The target is a Pex-like protein from Deinococcaceae.

Target sequence: MDQKFKQGTLDLILLSVLEEKPMYGLEILKAVNSKSGGIFSFKEGSLYPSLHKLVKEKCIEASWEPSTSGGPPRKYYKVTDTGIQTLKSKKEEWATLKTGMDLLLRFS

Starting nanobody (VHH), numbered sequentially along the chain: EVQLVESGGGVVQPGRSLRLSCAASGFTLNTGLNSWVRQAPGKGLEWIGDILSSGDALYNPSLKSLVTISRDDSTNTLYLQMNSLRAEDTAIYYCAKEDISLETDRALWGKGTLVTVSS

All structures and effects are computed rather than measured, each effect coming from a comparison of predicted interfaces.

Trial 1 examines the binder variant E98A/R106Q, and the predicted result is parity with the starting design, which remains the incumbent. In CDR3, Ala98 gives up a hydrogen bond to the backbone of target Lys75, and Gln106 loses the packing that arginine made against target Pro72. New contacts from binder Leu102 and Asp105 to target Glu44 and Leu26 may offset these and other losses.

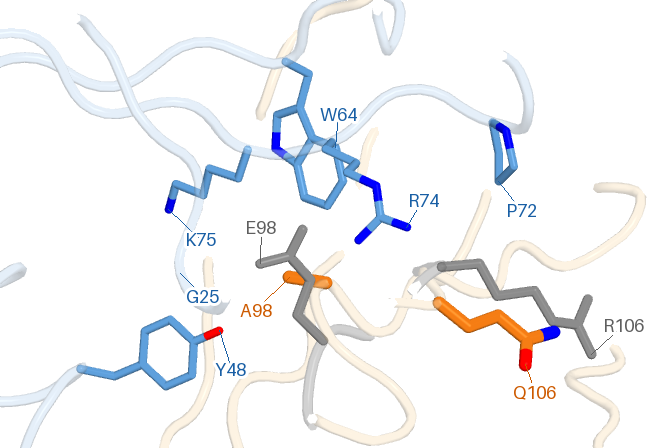
E98A and R106Q with target Trp64, Pro72, Arg74 and Lys75, showing old side chains in gray, new ones in orange and target residues in blue. Here and below, any dashes link polar atoms that lie close in one sampled model; the text counts only contacts that most of the models share.

In trial 2, D99E amounts to a predicted gain for binding and is carried forward. This CDR3 residue remains acidic and close to target Glu44, so the like-charge pairing persists. The benefit may come from its neighbors: binder Ile100 gains contact with target Gly25 and a backbone hydrogen bond to Glu44, and binder Leu102 reaches target Leu29, although binder Asp105 loses a backbone hydrogen bond to target Arg74.

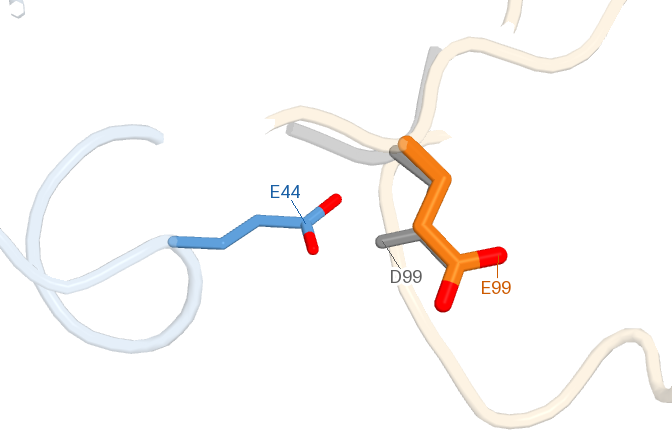
D99E beside target Glu44.

In trial 3, L52I probably leaves the modelled binding about as tight as before, and the incumbent stays. The branched isomer in CDR2 keeps target Pro49 and His52 but loses Tyr48. Binder Asp50 also stops resting against target His52, while binder Asp56 gains a possibly compensating salt bridge to target Lys56.

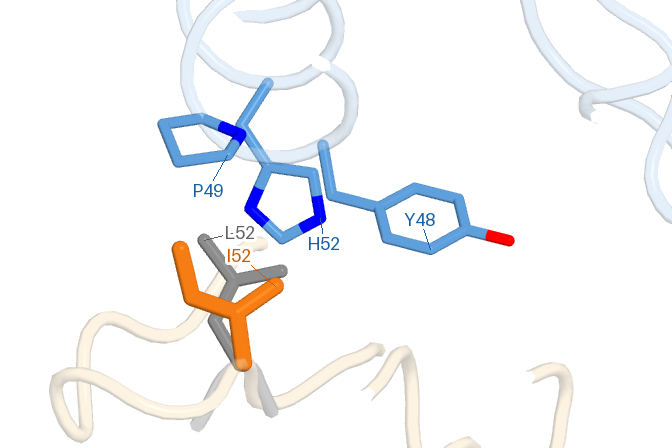
L52I with target Tyr48, Pro49 and His52.

Relative to the incumbent, D50W with S101D in trial 4 is predicted to strongly disfavor complex formation. The incumbent's Asp50, in CDR2, forms a hydrogen bond to target His52 and a salt bridge to Lys75, whereas its Ser101, in CDR3, only grazes target Leu26 and Leu29. The variant cannot be placed reliably. A bulky indole at a polar site is a plausible cause, but the swaps are not separated.

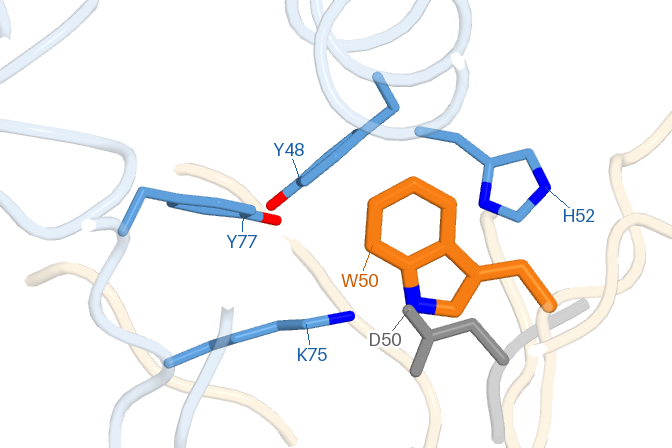
D50W with target Tyr48, His52, Lys75 and Tyr77.

The D56E/I100V variant of trial 5 is expected to bind more avidly than the incumbent, and it takes over. In CDR2, Asp56 had no stable contact, while the longer Glu56 reaches target Lys56 to form a salt bridge. In CDR3, Val100 retains packing against target Leu26, Leu29 and Tyr48 but loses the Gly25 contact and the backbone hydrogen bond to Glu44. The new ion pair could explain the gain, though either swap may contribute.

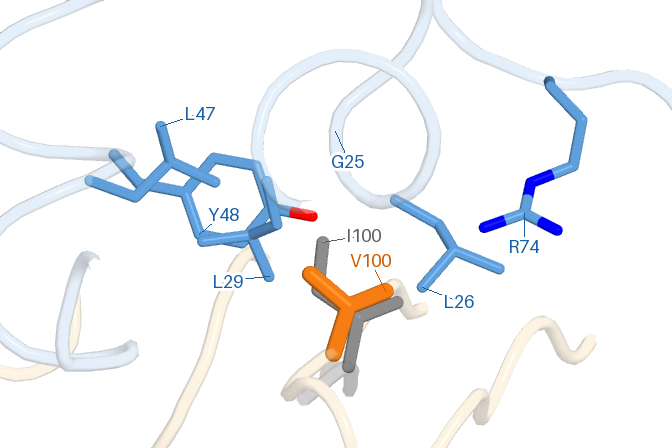
I100V with target Gly25, Leu26, Leu29 and Tyr48.

Introducing E98F in trial 6 sharply decreases predicted affinity. In the incumbent, Glu98 lies against target Trp64, pairs with Arg74, and hydrogen-bonds to Tyr48 and the Lys75 backbone. Phenylalanine can supply none of these polar interactions, and no dependable binding mode emerges. Since alanine was tolerated in trial 1, albeit in another background, added bulk may matter as well as the lost carboxylate.

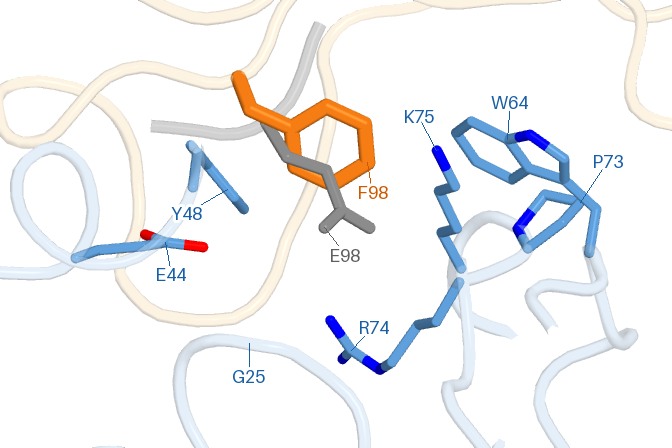
E98F with target Tyr48, Trp64, Arg74 and Lys75.

Trial 7 tests D105Y for binding, and the computed result is a loss relative to the incumbent. The CDR3 aspartate touched target Leu26 and formed a salt bridge with Arg74. Tyrosine lies against both and adds target Tyr24, but carries no charge. Binder Glu98 also loses its links to target Arg74 and Lys75, suggesting that extra packing does not repay a disturbed polar network.

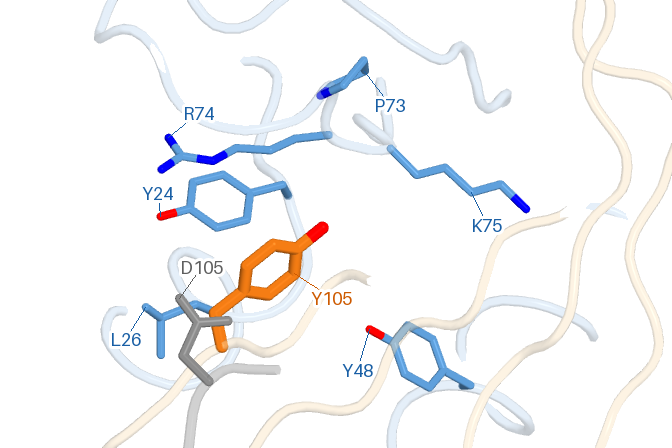
D105Y with target Tyr24, Leu26, Arg74 and Lys75.

In trial 8, E98K with A107E reads as a large loss for predicted binding. Both original CDR3 residues contact target Arg74, Glu98 through a salt bridge and Ala107 through packing. The variant has no trustworthy docked structure, so repulsion between the new lysine and that arginine, or crowding by the new glutamate, remains conjecture.

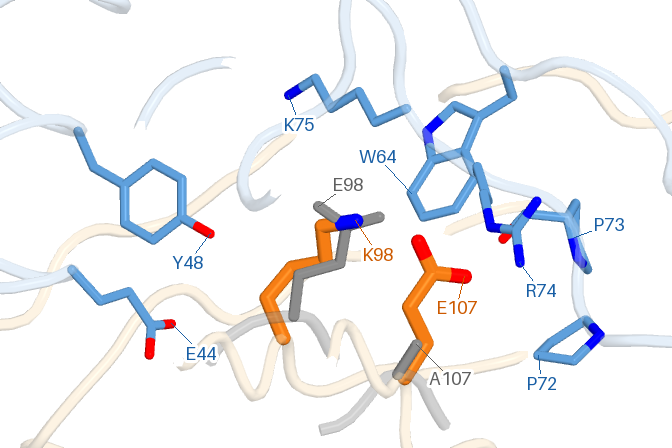
E98K and A107E with target Trp64, Arg74 and Lys75.

In trial 9, G32L with V100G is predicted to leave the binder holding the target far less tightly. In CDR1, Leu32 rests on target Glu44 and Tyr48 but lacks the glycine's backbone hydrogen bond to Glu44. Binder Gly100 surrenders nearly all of the valine's packing against target Leu26, Leu29 and Tyr48. Uncovering that hydrophobic patch is probably costly, though its share is unknown, and new contacts from binder Asp105 to target Tyr24 and Lys30 do not make up the difference.

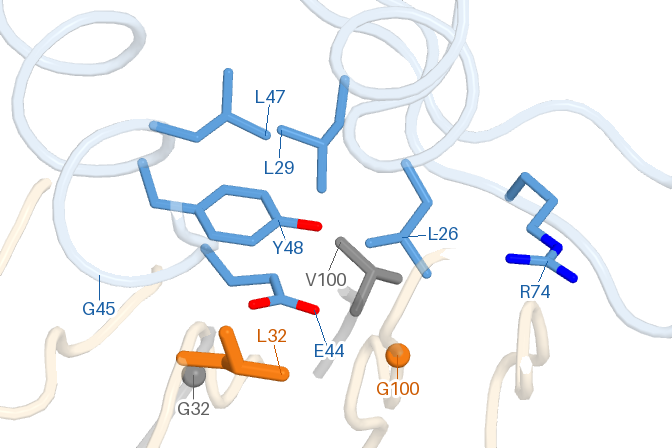
V100G and G32L with target Leu26, Leu29, Glu44 and Tyr48.

Compared with the incumbent, E98F with V100L in trial 10 seems to strongly disfavor the modelled complex. No reliable arrangement is found to show what replaces the polar contacts of binder Glu98 or the hydrophobic packing of Val100. E98F alone already gave a large loss, so little can be learned about leucine at position 100.

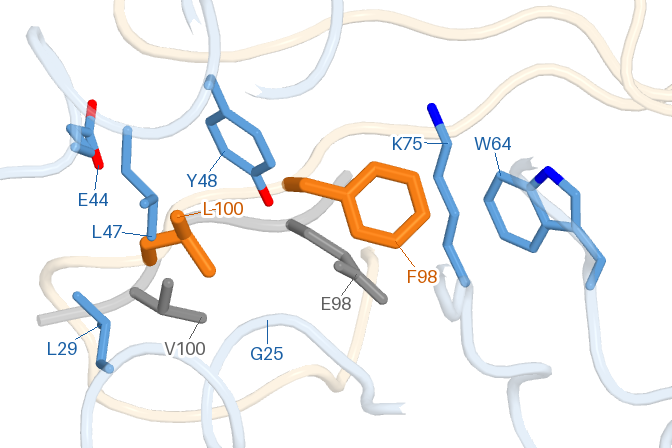
V100L and E98F with target Leu29, Tyr48, Trp64 and Lys75.

The T31R/L33Q variant of trial 11 is expected to bind about as well as the incumbent and is not adopted. In CDR1, Arg31 forms a salt bridge with target Glu44, which threonine only brushed. Binder Gln33 keeps the leucine's contact with target Tyr48 and adds hydrogen bonds to His52 and Tyr77. These interactions may merely repay the cost of stripping water from the polar groups.

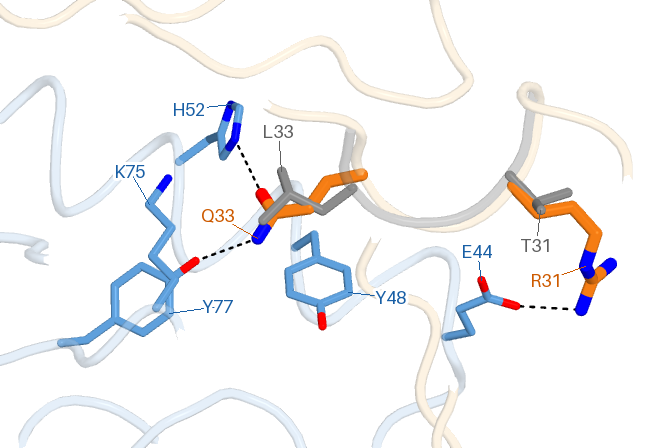
L33Q and T31R with target Glu44, Tyr48, His52 and Tyr77.

Introducing A57T and T104Y in trial 12 increases predicted affinity, and both swaps join the incumbent. Thr57 in CDR2 comes just within reach of target Lys56, where alanine had no persistent contact. Tyr104 in CDR3 only skims target Leu26, as threonine did. These marginal contacts do not explain the gain.

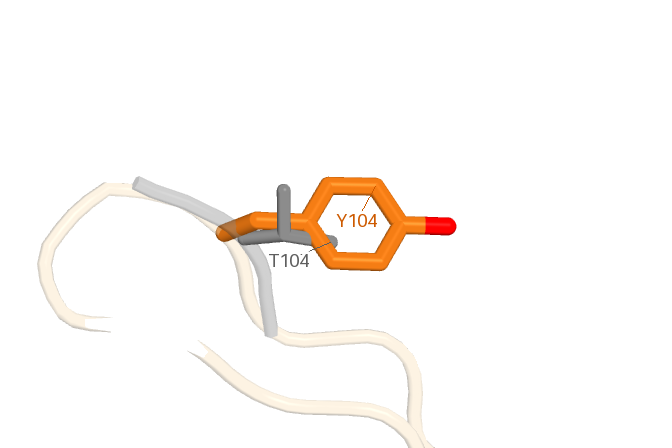
T104Y, with no target residue near enough to be drawn.

Trial 13 assesses binding of the S101T/D105N variant, and the prediction is a loss against the new incumbent. Binder residue 101 stays at the fringe of the interface. Binder Asn105 still meets target Leu26, but the salt bridge to Arg74 becomes a hydrogen bond. Because asparagine is close to aspartate in size, this points to charge, although S101T may contribute.

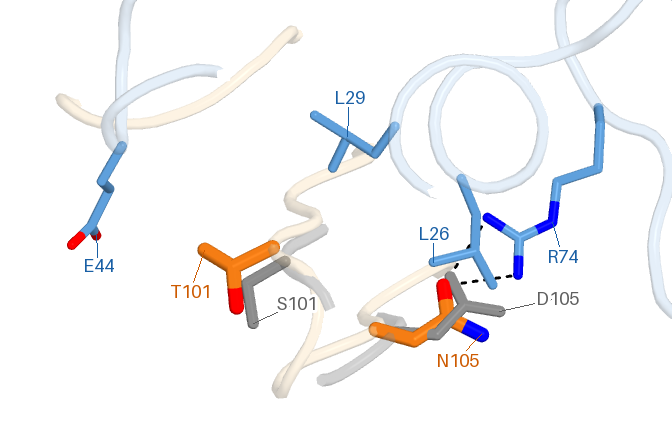
D105N and S101T with target Leu26, Leu29, Glu44 and Arg74.

In trial 14, E98R with E99R represents a large predicted loss for binding. Arginine at binder position 99 could in principle pair with target Glu44, relieving a like-charge contact. At position 98, however, it replaces the acidic partner of target Arg74 with a long, positive side chain. That resembles trial 8, but the variant's placement is too uncertain to confirm either effect.

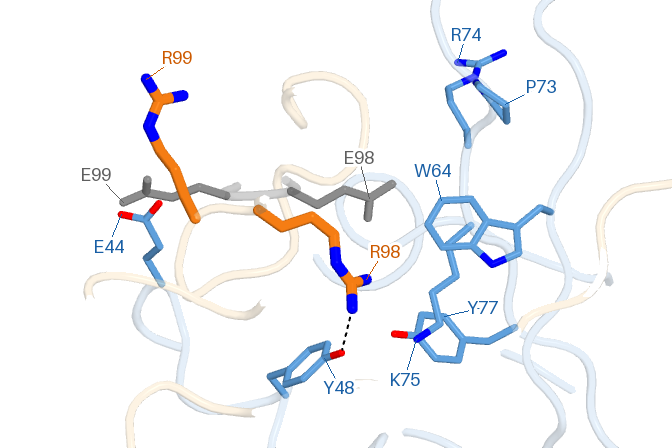
E98R and E99R with target Glu44, Tyr48, Arg74 and Lys75.

In trial 15, D105Y, now made on the incumbent from trial 12, probably leaves the modelled binding less tight. Tyrosine again exchanges the salt bridge to target Arg74 for packing across Tyr24, Leu26 and Arg74. Binder Glu98 loses its own salt bridge to that arginine, and binder Ala107 loses contact with it, so the disturbance appears to spread through CDR3.

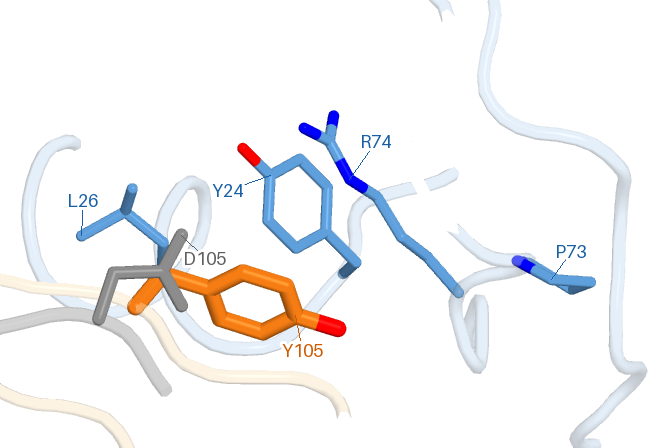
D105Y with target Tyr24, Leu26, Pro73 and Arg74.

Relative to the incumbent, T31G with G32D in trial 16 is computed to disfavor complex formation. Binder residue 31 loses its faint contact with target Glu44, and binder Asp32 lies against target Tyr48 without the backbone hydrogen bond to Glu44. Leucine at position 32 lost the same bond, so glycine may permit a useful backbone conformation, though neither replacement is tested alone.

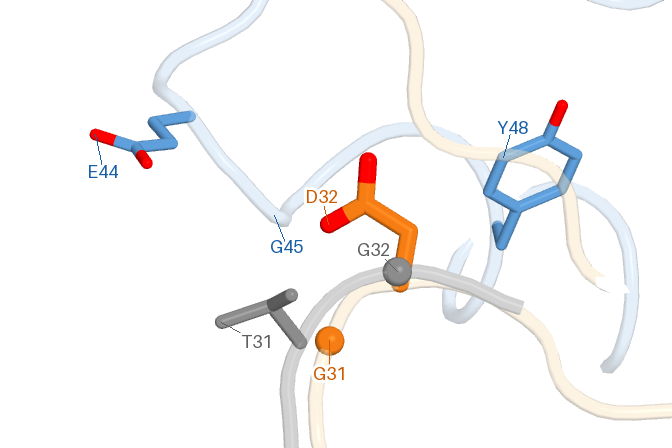
G32D and T31G with target Glu44, Gly45 and Tyr48.

The E99S/D105Y variant of trial 17 is expected to bind much less avidly than the incumbent. Binder Ser99 replaces a like-charge contact with a hydrogen bond to target Glu44, but binder Tyr105 makes no lasting contact in place of the aspartate's salt bridge. Binder Glu98 loses its hydrogen bonds to target Tyr48 and Lys75, and binder Leu102 leaves target Leu29. A rearranged CDR3 may outweigh the local relief.

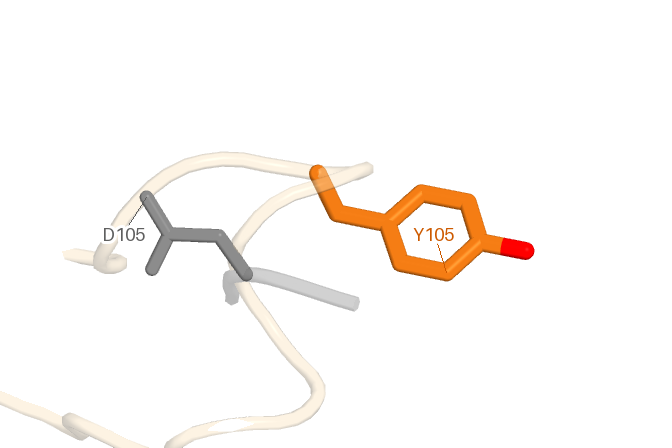
D105Y, with the old binder laid onto the new pose and no target residue near enough to be drawn.

Introducing L58A and D105Y in trial 18 decreases predicted affinity. In CDR2, the shorter Ala58 keeps target His52 and Lys56 but no longer reaches Val55, which binder Trp47 now contacts. Binder Tyr105 again lacks the salt bridge to target Arg74, and binder Ser35 and Ala96 come away from target Trp64. Since D105Y alone is unfavorable, the effect of L58A is unresolved.

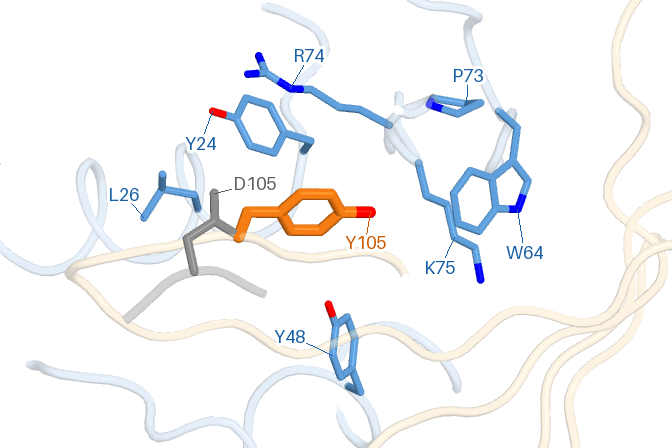
D105Y with target Tyr24, Leu26, Trp64 and Arg74.

Trial 19 examines the D50N/A107D variant, and the predicted result is a large loss relative to the incumbent. Asparagine removes the charge with which binder Asp50 paired with target Lys75, while aspartate puts a larger, charged group where binder Ala107 sat against target Arg74. Either could be responsible, and no credible bound structure is available to distinguish them.

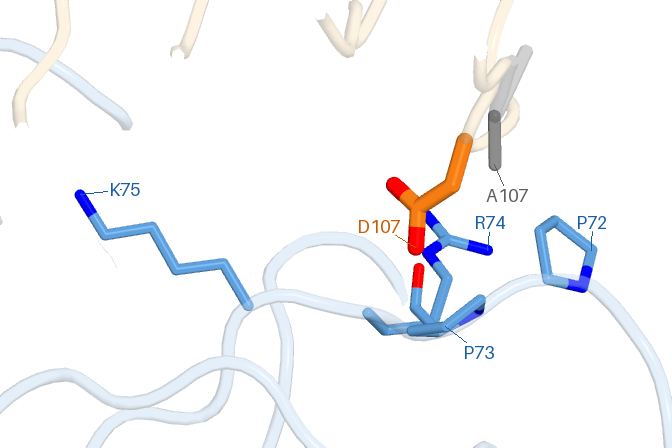
A107D with target Pro72, Pro73, Arg74 and Lys75, the variant laid onto the earlier design's pose.

The best design is the incumbent from trial 12, carrying D56E, A57T, D99E, I100V and T104Y. It is predicted to bind far better than the starting design, with moderate confidence in the modelled interface.

Final sequence: EVQLVESGGGVVQPGRSLRLSCAASGFTLNTGLNSWVRQAPGKGLEWIGDILSSGETLYNPSLKSLVTISRDDSTNTLYLQMNSLRAEDTAIYYCAKEEVSLEYDRALWGKGTLVTVSS

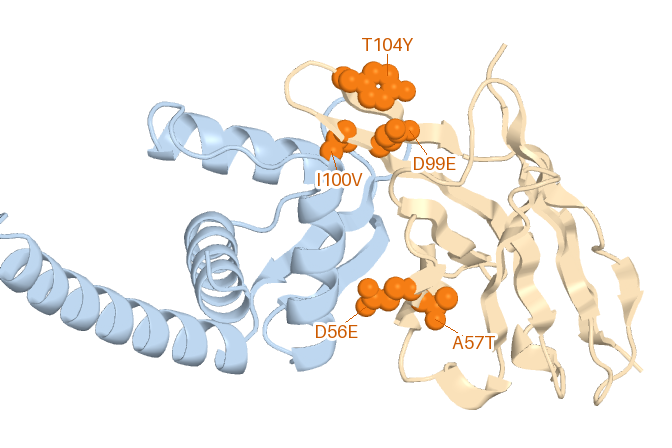
The whole final complex, with the target in pale blue, the binder in pale orange and side chains that differ from the start as orange spheres.

The predictions favor a binder that meets this target's basic residues with carboxylates: binder Asp50 against target Lys75, binder Glu56 against target Lys56, and binder Glu98 and Asp105 around target Arg74. The clearest single-swap evidence concerns positions 98 and 105, while support for the other two comes from paired swaps.

They also favor nonpolar cover for the adjoining surfaces. An aliphatic side chain at binder position 100 covers target Leu26, Leu29 and Tyr48, and binder Leu33, Leu52 and Leu58 follow the target helix from Tyr48 to Lys56. The binder's framework residues Val37, Leu45, Trp47 and Trp109 surround target Trp64, although no trial varies them. Glycine at binder position 32 preserves a backbone hydrogen bond to target Glu44.

The predictions argue against bulky or positive residues at binder position 98 and neutral replacements for Asp105. Less directly, they discourage replacing binder Asp50 or Gly32, removing the side chain at 100, or placing an acid at 107. Extra polar contacts from CDR1 bring no clear predicted benefit, and the favored designs keep both the acidic network around target Arg74 and Lys75 and the hydrophobic packing beside it.